Mutating a nanobody against a DUF190 domain-containing protein

The starting design was a 123-residue nanobody (VHH) that sat across two helices of its target, a DUF190 domain-containing protein. All the structures and changes in binding described here were computed, and none was measured.

Target sequence (possibly one domain of the protein): MSTTNHDAESADATEPLLTTRSKKVRFYIPIEKDGAKEIVETVITRLARHFGGATRLPAKGAYVMNDGELVLEEVAVVDCFGVDGGLDELSQIACEIKAGLDEESVAFEITDVATAFA

Starting nanobody: QVQLVETGGGLVQPGGSLRLSCTASGFKLKYYIMYWVRQAPGKGLEWLSEIGFIIGYASYADSVKGRFTISRDNAKNTLYLQMNSLQPDDTAVYFCAKDGLGSTSDDDLFAYWGQGTQVTVSS

Modelled complex:
């Protein structure tokens, strides 16, 4: 719904109360393995340098293993606004996280957001 | 204590080659983005190259692309810069630098670089 009209940007590029539409990335990084905290620090730094800022939130994840065991883990959630056109950079970061943590996959998401800065 | 020690500089003739080394202590360099920068006499810092964390994707300034190669040896905790086809304009002090968040200013980012190593290209 929010970005389905390609021509709307020229006619209503900004609302008076909102400055722009943009994309936000969110990485979910497990932090209990060796080296994970260093990797999180580097991810934050790289996102901040490339896109202008990054925010870390502490979190816990819960999931059920194939054997039925419930597992809780500490997770760093790393948010970055304004990642429009940055998919190659984000994919590279995801590959680095995956390799460094020896994970089969790294969860991240990209969403459309209305961003305002005062 | 984070420390970076650059070595391998010297006097070389135009067209020559040098390999610079940067030995890191106090951290594992594989977890961080690492840089080579240089400062020519009377000029500001010039970014030359970076190598990404973990996998180590490399990128280069246009002025050195094709002539310089960044690499690292994680077992030795050492970063390298192979410099080929050196020209007089490459004369500078060369520094390696560690990526990281500073406390209050951009100068904190460069607090993770050492005294540098002098490269002089002269006939």
């Amino acid at each position: 719904m929010s970005t389905t009209n390609h021509d709307a940007e020229s006619a209503d590029a900004t609302e008076p109360l909102l400055t722009t539409r943009s994309k936000k990335v969110r990485f979910y990084i497990p932090i209990e393995k060796d080296g994970a905290k260093e990797i999180v620090e580097t991810v934050i730094t790289r996102l901040a340098r490339h896109f202008g800022g990054a925010t870390r939130l502490p979190a816990k994840g819960a999931y059920v293993m194939n054997d039925g065991e419930l597992v809780l883990e500490e997770v760093a959630v790393v948010d970055c606004f304004g990642v429009d056109g940055g998919l190659d950079e984000l994919s590279q970061i995801a590959c680095e996280i995956k390799a460094g943590l020896d994970e089969e996959s790294v969860a991240f998401e990209i969403t459309d957001v209305a961003t305002a800065f005062a | 204590q984070v420390q970076l020690v650059e070595t391998g500089g010297g006097l070389v003739q135009p067209g020559g080659s040098l390999r610079l080394s940067c030995t890191a202590s106090g951290f594992k360099l594989k977890y961080y983005i690492m840089y080579w920068v240089r400062q020519a006499p009377g000029k500001g810092l010039e970014w030359l190259s970076e190598i990404g964390f973990i996998i180590g994707y490399a990128s280069y300034a246009d002025s050195v692309k094709g002539r310089f190669t960044i690499s690292r040896d994680n077992a030795k905790n050492t970063l390298y810069l192979q410099m080929n086809s050196l020209q007089p304009d490459d004369t500078a002090v060369y520094f390696c630098a560690k990526d990281g968040l500073g406390s209050t200013s951009d100068d904190d980012l460069f607090a993770y670089w050492g005294q540098g190593t002098q490269v002089t290209v002269s006939s």

Residues are numbered sequentially along each chain, without an antibody numbering scheme. CDR1 lay along the first helix: binder Y31 rested against target G35, E38 and I39 and made a backbone hydrogen bond to target T42. Binder Y32 touched target E38 and hydrogen-bonded to target E41, while binder I33 met target T42 and R46.

CDR2 reached over to the second helix. Binder F53 spanned target T42, V43 and E96, and binder I54 touched target I39, E96, A99 and G100. Binder I55 covered target C95, E96 and A99, with binder Y57 alongside on target Q92 and E96. In CDR3, binder L101 leaned on target T45. Salt bridges joined binder E50 to target R46 and binder D99 to target R49. Every mutation below was made in the nanobody.

1. I33Y was predicted to help binding greatly compared with the starting design, and it became the running best. The tyrosine lay against target T42 and R46, just as the isoleucine had. Nearby, binder F53 traded target V43 for I39, binder L101 picked up target E41, and binder I54 let go of target E96. Since position 33 kept its partners, the gain probably came from how it covered them: an aromatic ring offers a broad, flat face to a threonine methyl group and a long arginine side chain.

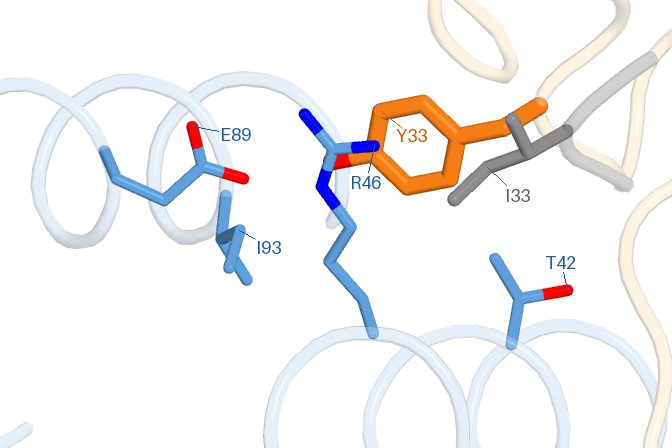
I33Y beside target T42 and R46, with the old side chain in gray, the new one in orange and target residues in blue. In every panel, a dashed line is a polar contact in that particular model; only those that persist from model to model count as bonds in the text.

2. With F53Y, the complex was predicted to form far less readily, so the phenylalanine stayed. Its ring had been lodged between the helices, against target I39, T42, E96 and I97. The mutant could not be placed reliably on the target, leaving no new contacts to inspect. A likely explanation is that this largely nonpolar groove had neither room nor a suitable hydrogen-bond partner for the added hydroxyl.

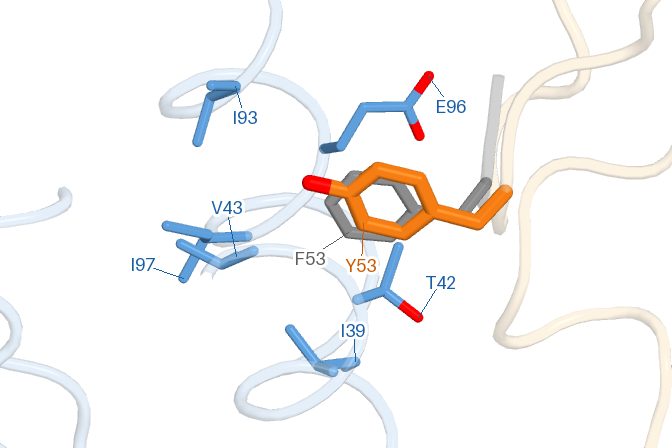
F53Y among target I39, T42, V43, I93, E96 and I97.

3. For Y57F, the computed change in binding was essentially nil, and the running best kept its tyrosine. Both rings rested on target Q92 and E96. That suggests the ring did the work on this stretch of the second helix, with little contribution from the hydroxyl.

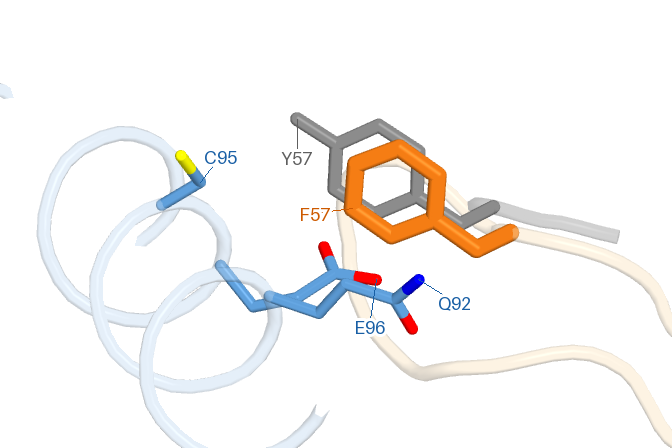
Y57F next to target Q92, C95 and E96.

4. D99Q looked neutral for predicted binding and was not carried forward. The aspartate had touched target T45 and formed a salt bridge with target R49, whereas the glutamine kept only the T45 contact. The charge pair was apparently worth little overall. This is common at protein surfaces, where the attraction can be offset by the cost of taking water away from both charges.

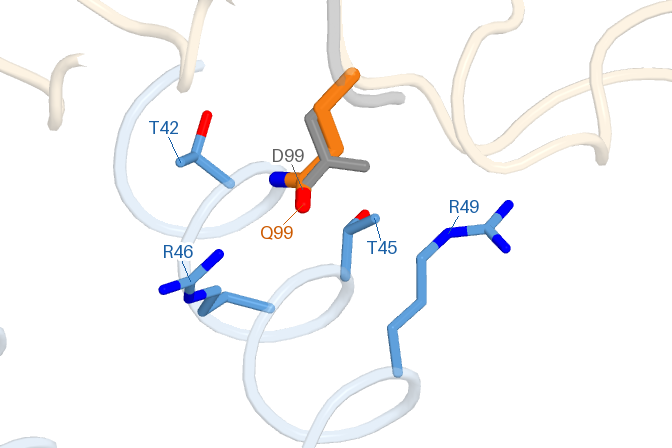
D99Q with target T42, T45, R46 and R49.

5. After I55L, the modelled complex formed about as readily as before, so the isoleucine remained. Leucine covered the same target residues, C95, E96 and A99, and preserved the backbone hydrogen bond to E96. Neighboring binder G56 lost its own backbone bond to that glutamate without an evident penalty. The position seemed tolerant of a change in branching when size and hydrophobicity stayed the same.

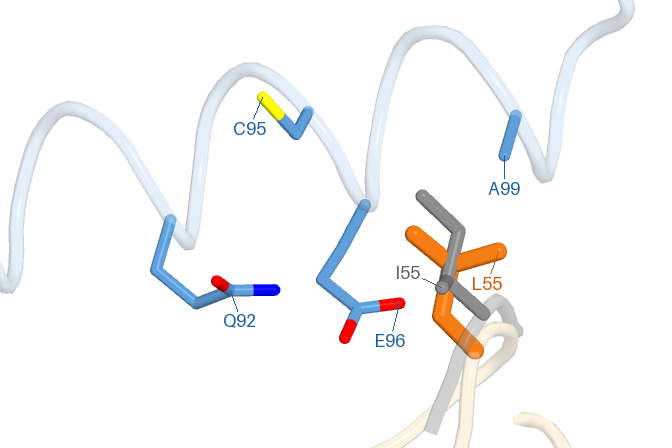
I55L alongside target C95, E96 and A99.

6. The predicted effect of F110P on binding was negligible, and the running best was unchanged. This CDR3 phenylalanine had only grazed target R49, and the proline made no consistent contact. Other CDR3 contacts slipped too: binder D99 with target T45, binder L101 with target E41, and binder L109 with target R49. Tolerance of such a different residue suggests that position 110 was peripheral to the interface.

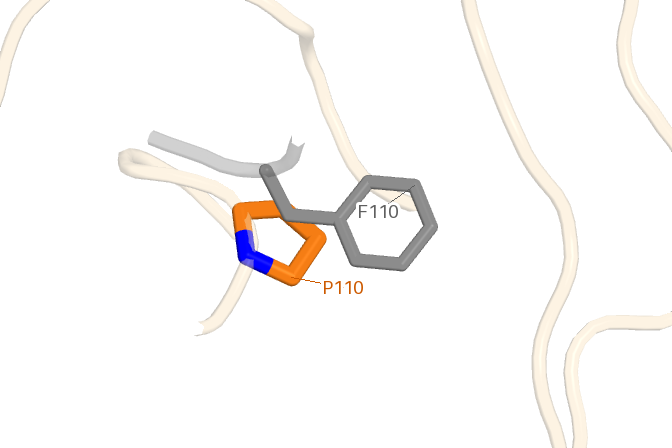
F110P, with no target residue near enough to be drawn.

7. Y33T was predicted to hurt binding badly and was dropped. It removed the ring that had covered target T42 and R46, and no dependable bound arrangement emerged for the mutant. Threonine is short and branches near the backbone, so it probably could not fill the space the tyrosine had occupied.

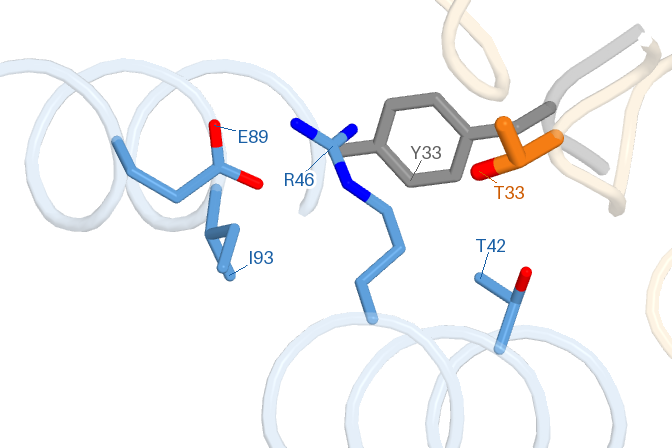
Y33T near target T42, R46, E89 and I93.

8. With Y33Q, the complex was expected to form much less readily, and the tyrosine again stayed. How this mutant would sit was uncertain, so nothing could be identified as replacing the contacts with target T42 and R46. Glutamine reaches farther than threonine but is flexible and polar. Length and hydrogen-bonding ability alone therefore seemed a poor substitute for a rigid aromatic face.

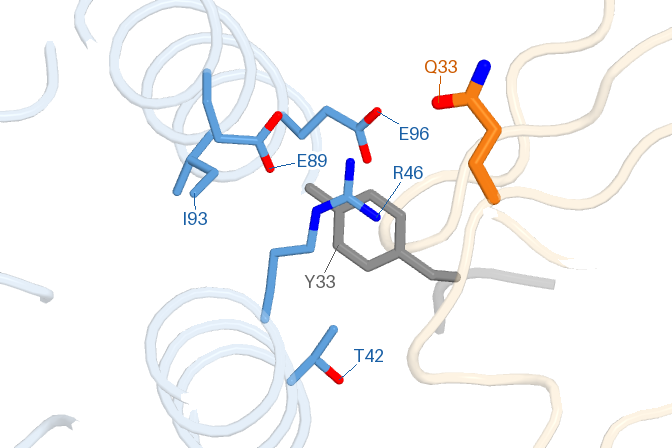
Y33Q with target T42, R46, E89, I93 and E96.

9. For Y57L, the computed change was a large decrease in binding, and the mutation was discarded. The tyrosine had lain on target Q92 and E96, while the leucine mutant had no trustworthy placement. Given that phenylalanine had been tolerated, hydrophobicity alone was apparently insufficient. A flat ring may lie along those long glutamine and glutamate side chains better than a branched aliphatic group can.

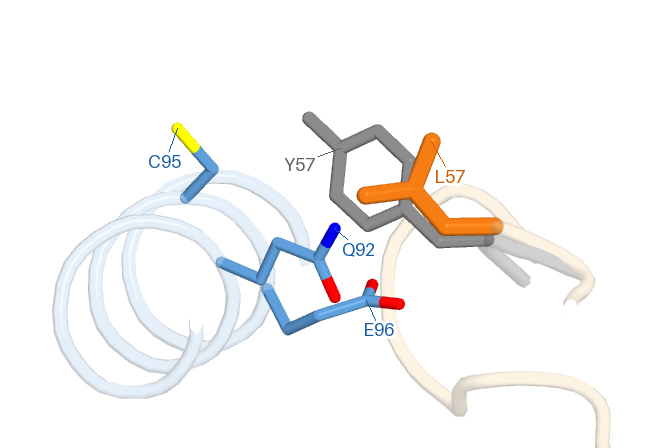
Y57L laid onto the earlier design's pose, beside target Q92, C95 and E96.

10. G52A appeared to weaken binding in the prediction, so the glycine was retained. Glycine had only brushed target E96, and alanine made similarly faint contact with target Q92 and E96. These contacts did not explain the loss. The methyl group may have crowded CDR2 or restricted its backbone just before binder F53, but that is conjecture.

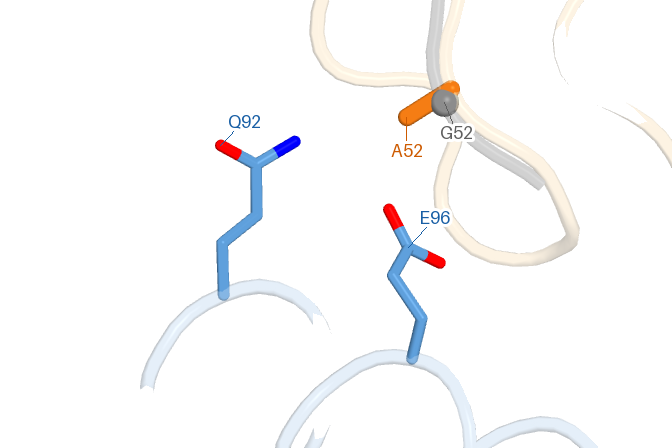
G52A near target Q92 and E96.

11. After E50K, the modelled complex formed far less readily, and the glutamate stayed in place. It had made a salt bridge with target R46, and the lysine mutant could not be positioned with any certainty. Reversing the charge presumably replaced attraction with repulsion from that arginine. A reversal is a harsher test than a neutral substitution, so this result did not show how much the salt bridge alone was worth.

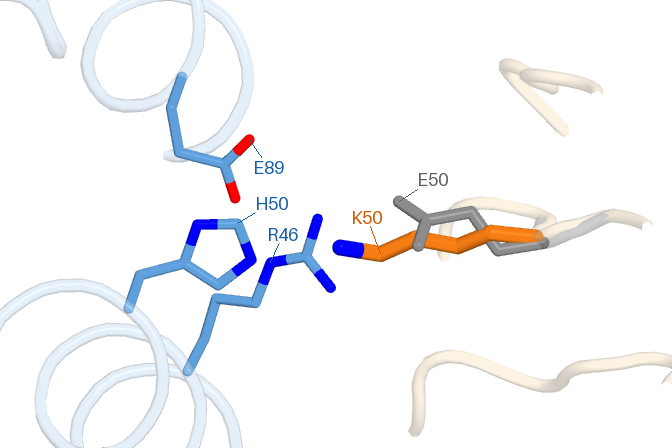
E50K laid onto the earlier design's pose, with target R46, H50 and E89.

12. The predicted effect of I55A was a decrease in binding, and it was not kept. Isoleucine had covered target C95, E96 and A99 and made a backbone hydrogen bond to E96, but alanine held no lasting contact. Binder I54, G56 and L109 also lost contacts with target G100, E96 and R49, respectively. New ones from binder Y31, Y33 and Y35 to target D34, E96 and R49, in that order, did not compensate. Together with the leucine result, this suggests that CDR2 needed a sizable hydrophobic side chain here to stay seated.

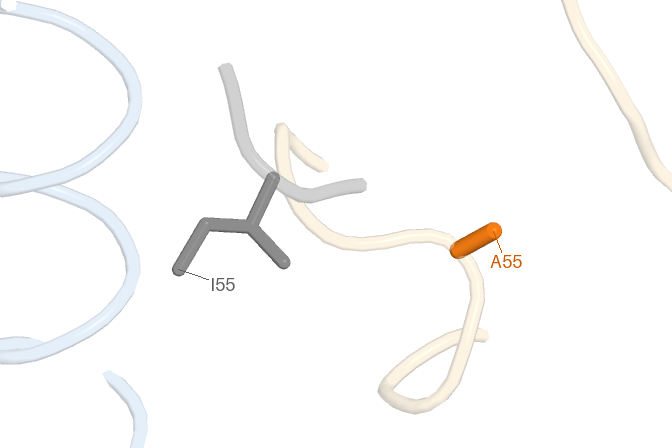
I55A with the old binder laid onto the new pose and no target residue near enough to be drawn.

13. I54A was predicted to help binding, and it joined I33Y in the running best. Isoleucine had touched target A99 and G100, whereas alanine kept A99 and gained a backbone hydrogen bond to target E96. Binder F53 also gained a backbone bond to target E96 and regained contact with target V43. On the first helix, binder Y33 acquired a backbone bond to target T42 as binder Y31 lost one. The smaller side chain probably let the loop settle closer, bringing its backbone within hydrogen-bonding reach.

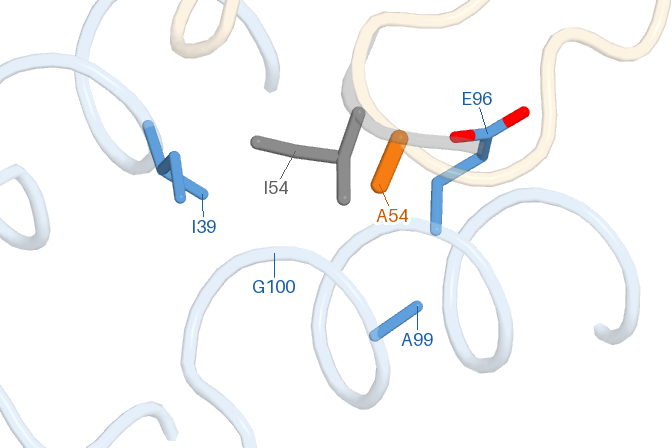
I54A among target I39, E96, A99 and G100.

14. With Y33T, now tried alongside A54, the complex was predicted to form far less readily than with the running best, which kept its tyrosine. This time the new contacts could be examined. Threonine retained the backbone hydrogen bond to target T42 and added another hydrogen bond to it, but lost the ring's packing against target T42 and R46. Binder E50 came close to the like charge of target E89, binder F53 lost target G100, and binder A54 gained packing against target E96. The extra hydrogen bond apparently could not make up for the missing aromatic surface.

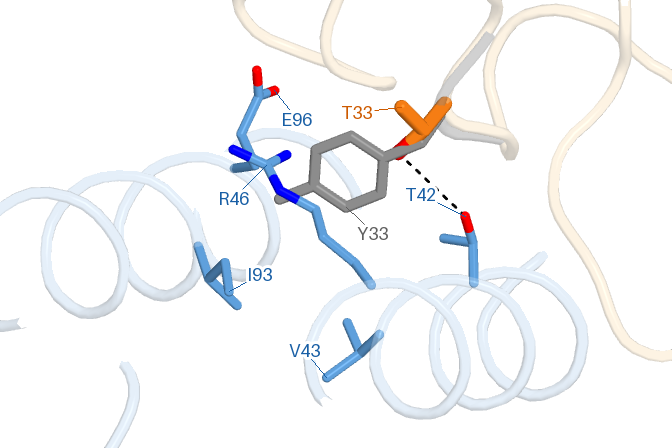
Y33T with target T42, V43, R46, I93 and E96.

15. For D99F, the computed change was an increase in binding, and the mutation was carried forward with I33Y and I54A. The aspartate's contact with target T45 and salt bridge to target R49 gave way to a ring resting against R49. That arginine also lost a backbone hydrogen bond with binder L109 and a contact with binder F110. Because removing the charge with glutamine had been neutral on an earlier design, the benefit plausibly came from the ring itself, perhaps through a cation–π interaction or contact with the arginine's aliphatic stem.

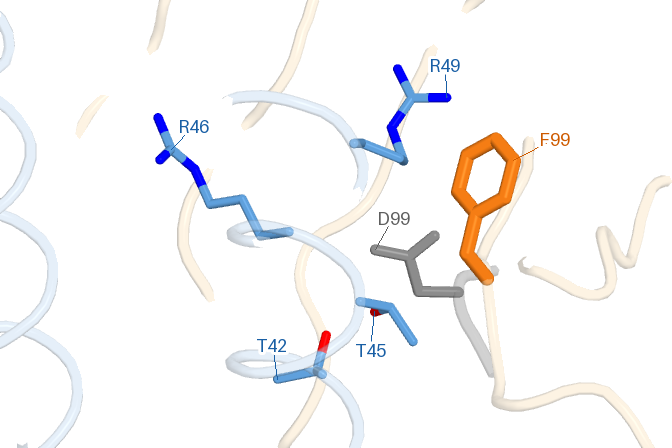
D99F beside target T42, T45, R46 and R49.

16. Y57F, repeated on this newer design, looked neutral for predicted binding and was not adopted. Phenylalanine kept the contacts with target Q92 and E96 and the backbone hydrogen bond to E96, losing only the tyrosine's contact with target C95. The same outcome in two backgrounds strengthened the inference that the hydroxyl was dispensable.

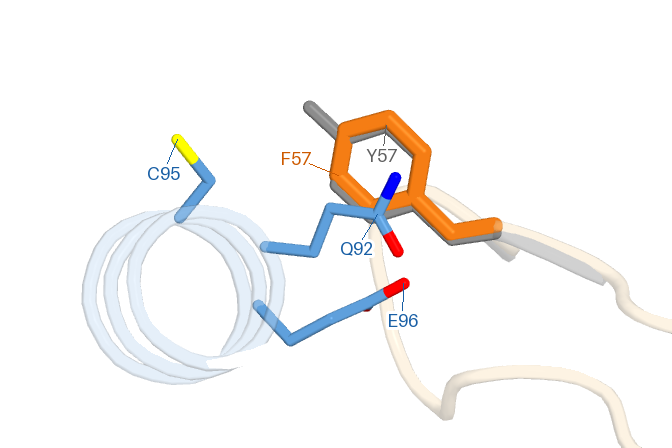
Y57F alongside target Q92, C95 and E96.

17. After G100R, the modelled complex formed about as readily as before, so the binder kept its glycine. Both residues made only glancing contact with target E41 and T45. An arginine near a glutamate can form a salt bridge, but none appeared here, and the long side chain may have remained mostly in solvent.

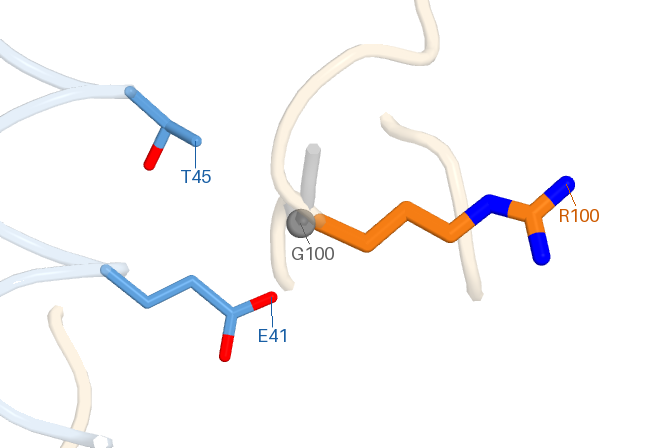
G100R near target E41 and T45.

The best design overall carried I33Y, I54A and D99F. It was predicted to bind far better than the starting nanobody, and its interface was modelled with confidence.

Final nanobody: QVQLVETGGGLVQPGGSLRLSCTASGFKLKYYYMYWVRQAPGKGLEWLSEIGFAIGYASYADSVKGRFTISRDNAKNTLYLQMNSLQPDDTAVYFCAKFGLGSTSDDDLFAYWGQGTQVTVSS

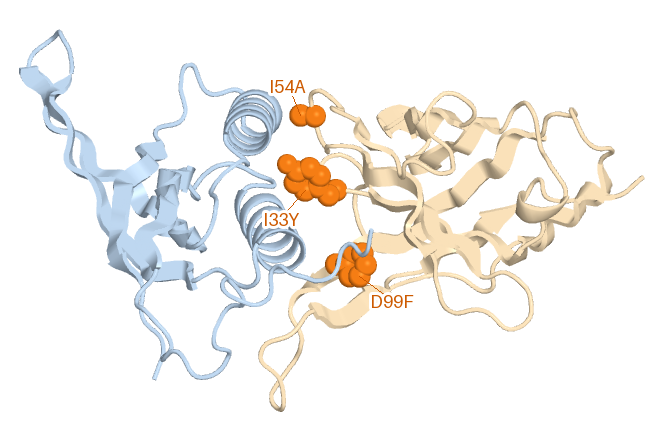
The whole final complex, with the target in pale blue, the binder in pale orange and the side chains of I33Y, I54A and D99F as orange spheres.

For this target, the predictions favored aromatic rings spread over both helices. Tyrosine was the best residue tried at binder position 33, over target T42 and R46. Position 53 favored phenylalanine in the groove between the helices, position 57 accepted either ring against target Q92 and E96, and position 99 did better with phenylalanine on target R49 than with a salt bridge. In CDR2, the predictions also favored glutamate at 50 opposite target R46, glycine at 52, alanine at 54, and isoleucine or leucine at 55. In the final model, binder residues 53 through 57 each made a backbone hydrogen bond to target E96, which suggests that the loop's close fit is worth preserving.

The changes to avoid, by these predictions, were losing the ring at binder position 33 or 57, adding a hydroxyl at 53, placing a positive charge at 50, enlarging 52 and trimming 55 to alanine. The substitutions tried at binder positions 100 and 110, on the fringe of the interface, made little predicted difference.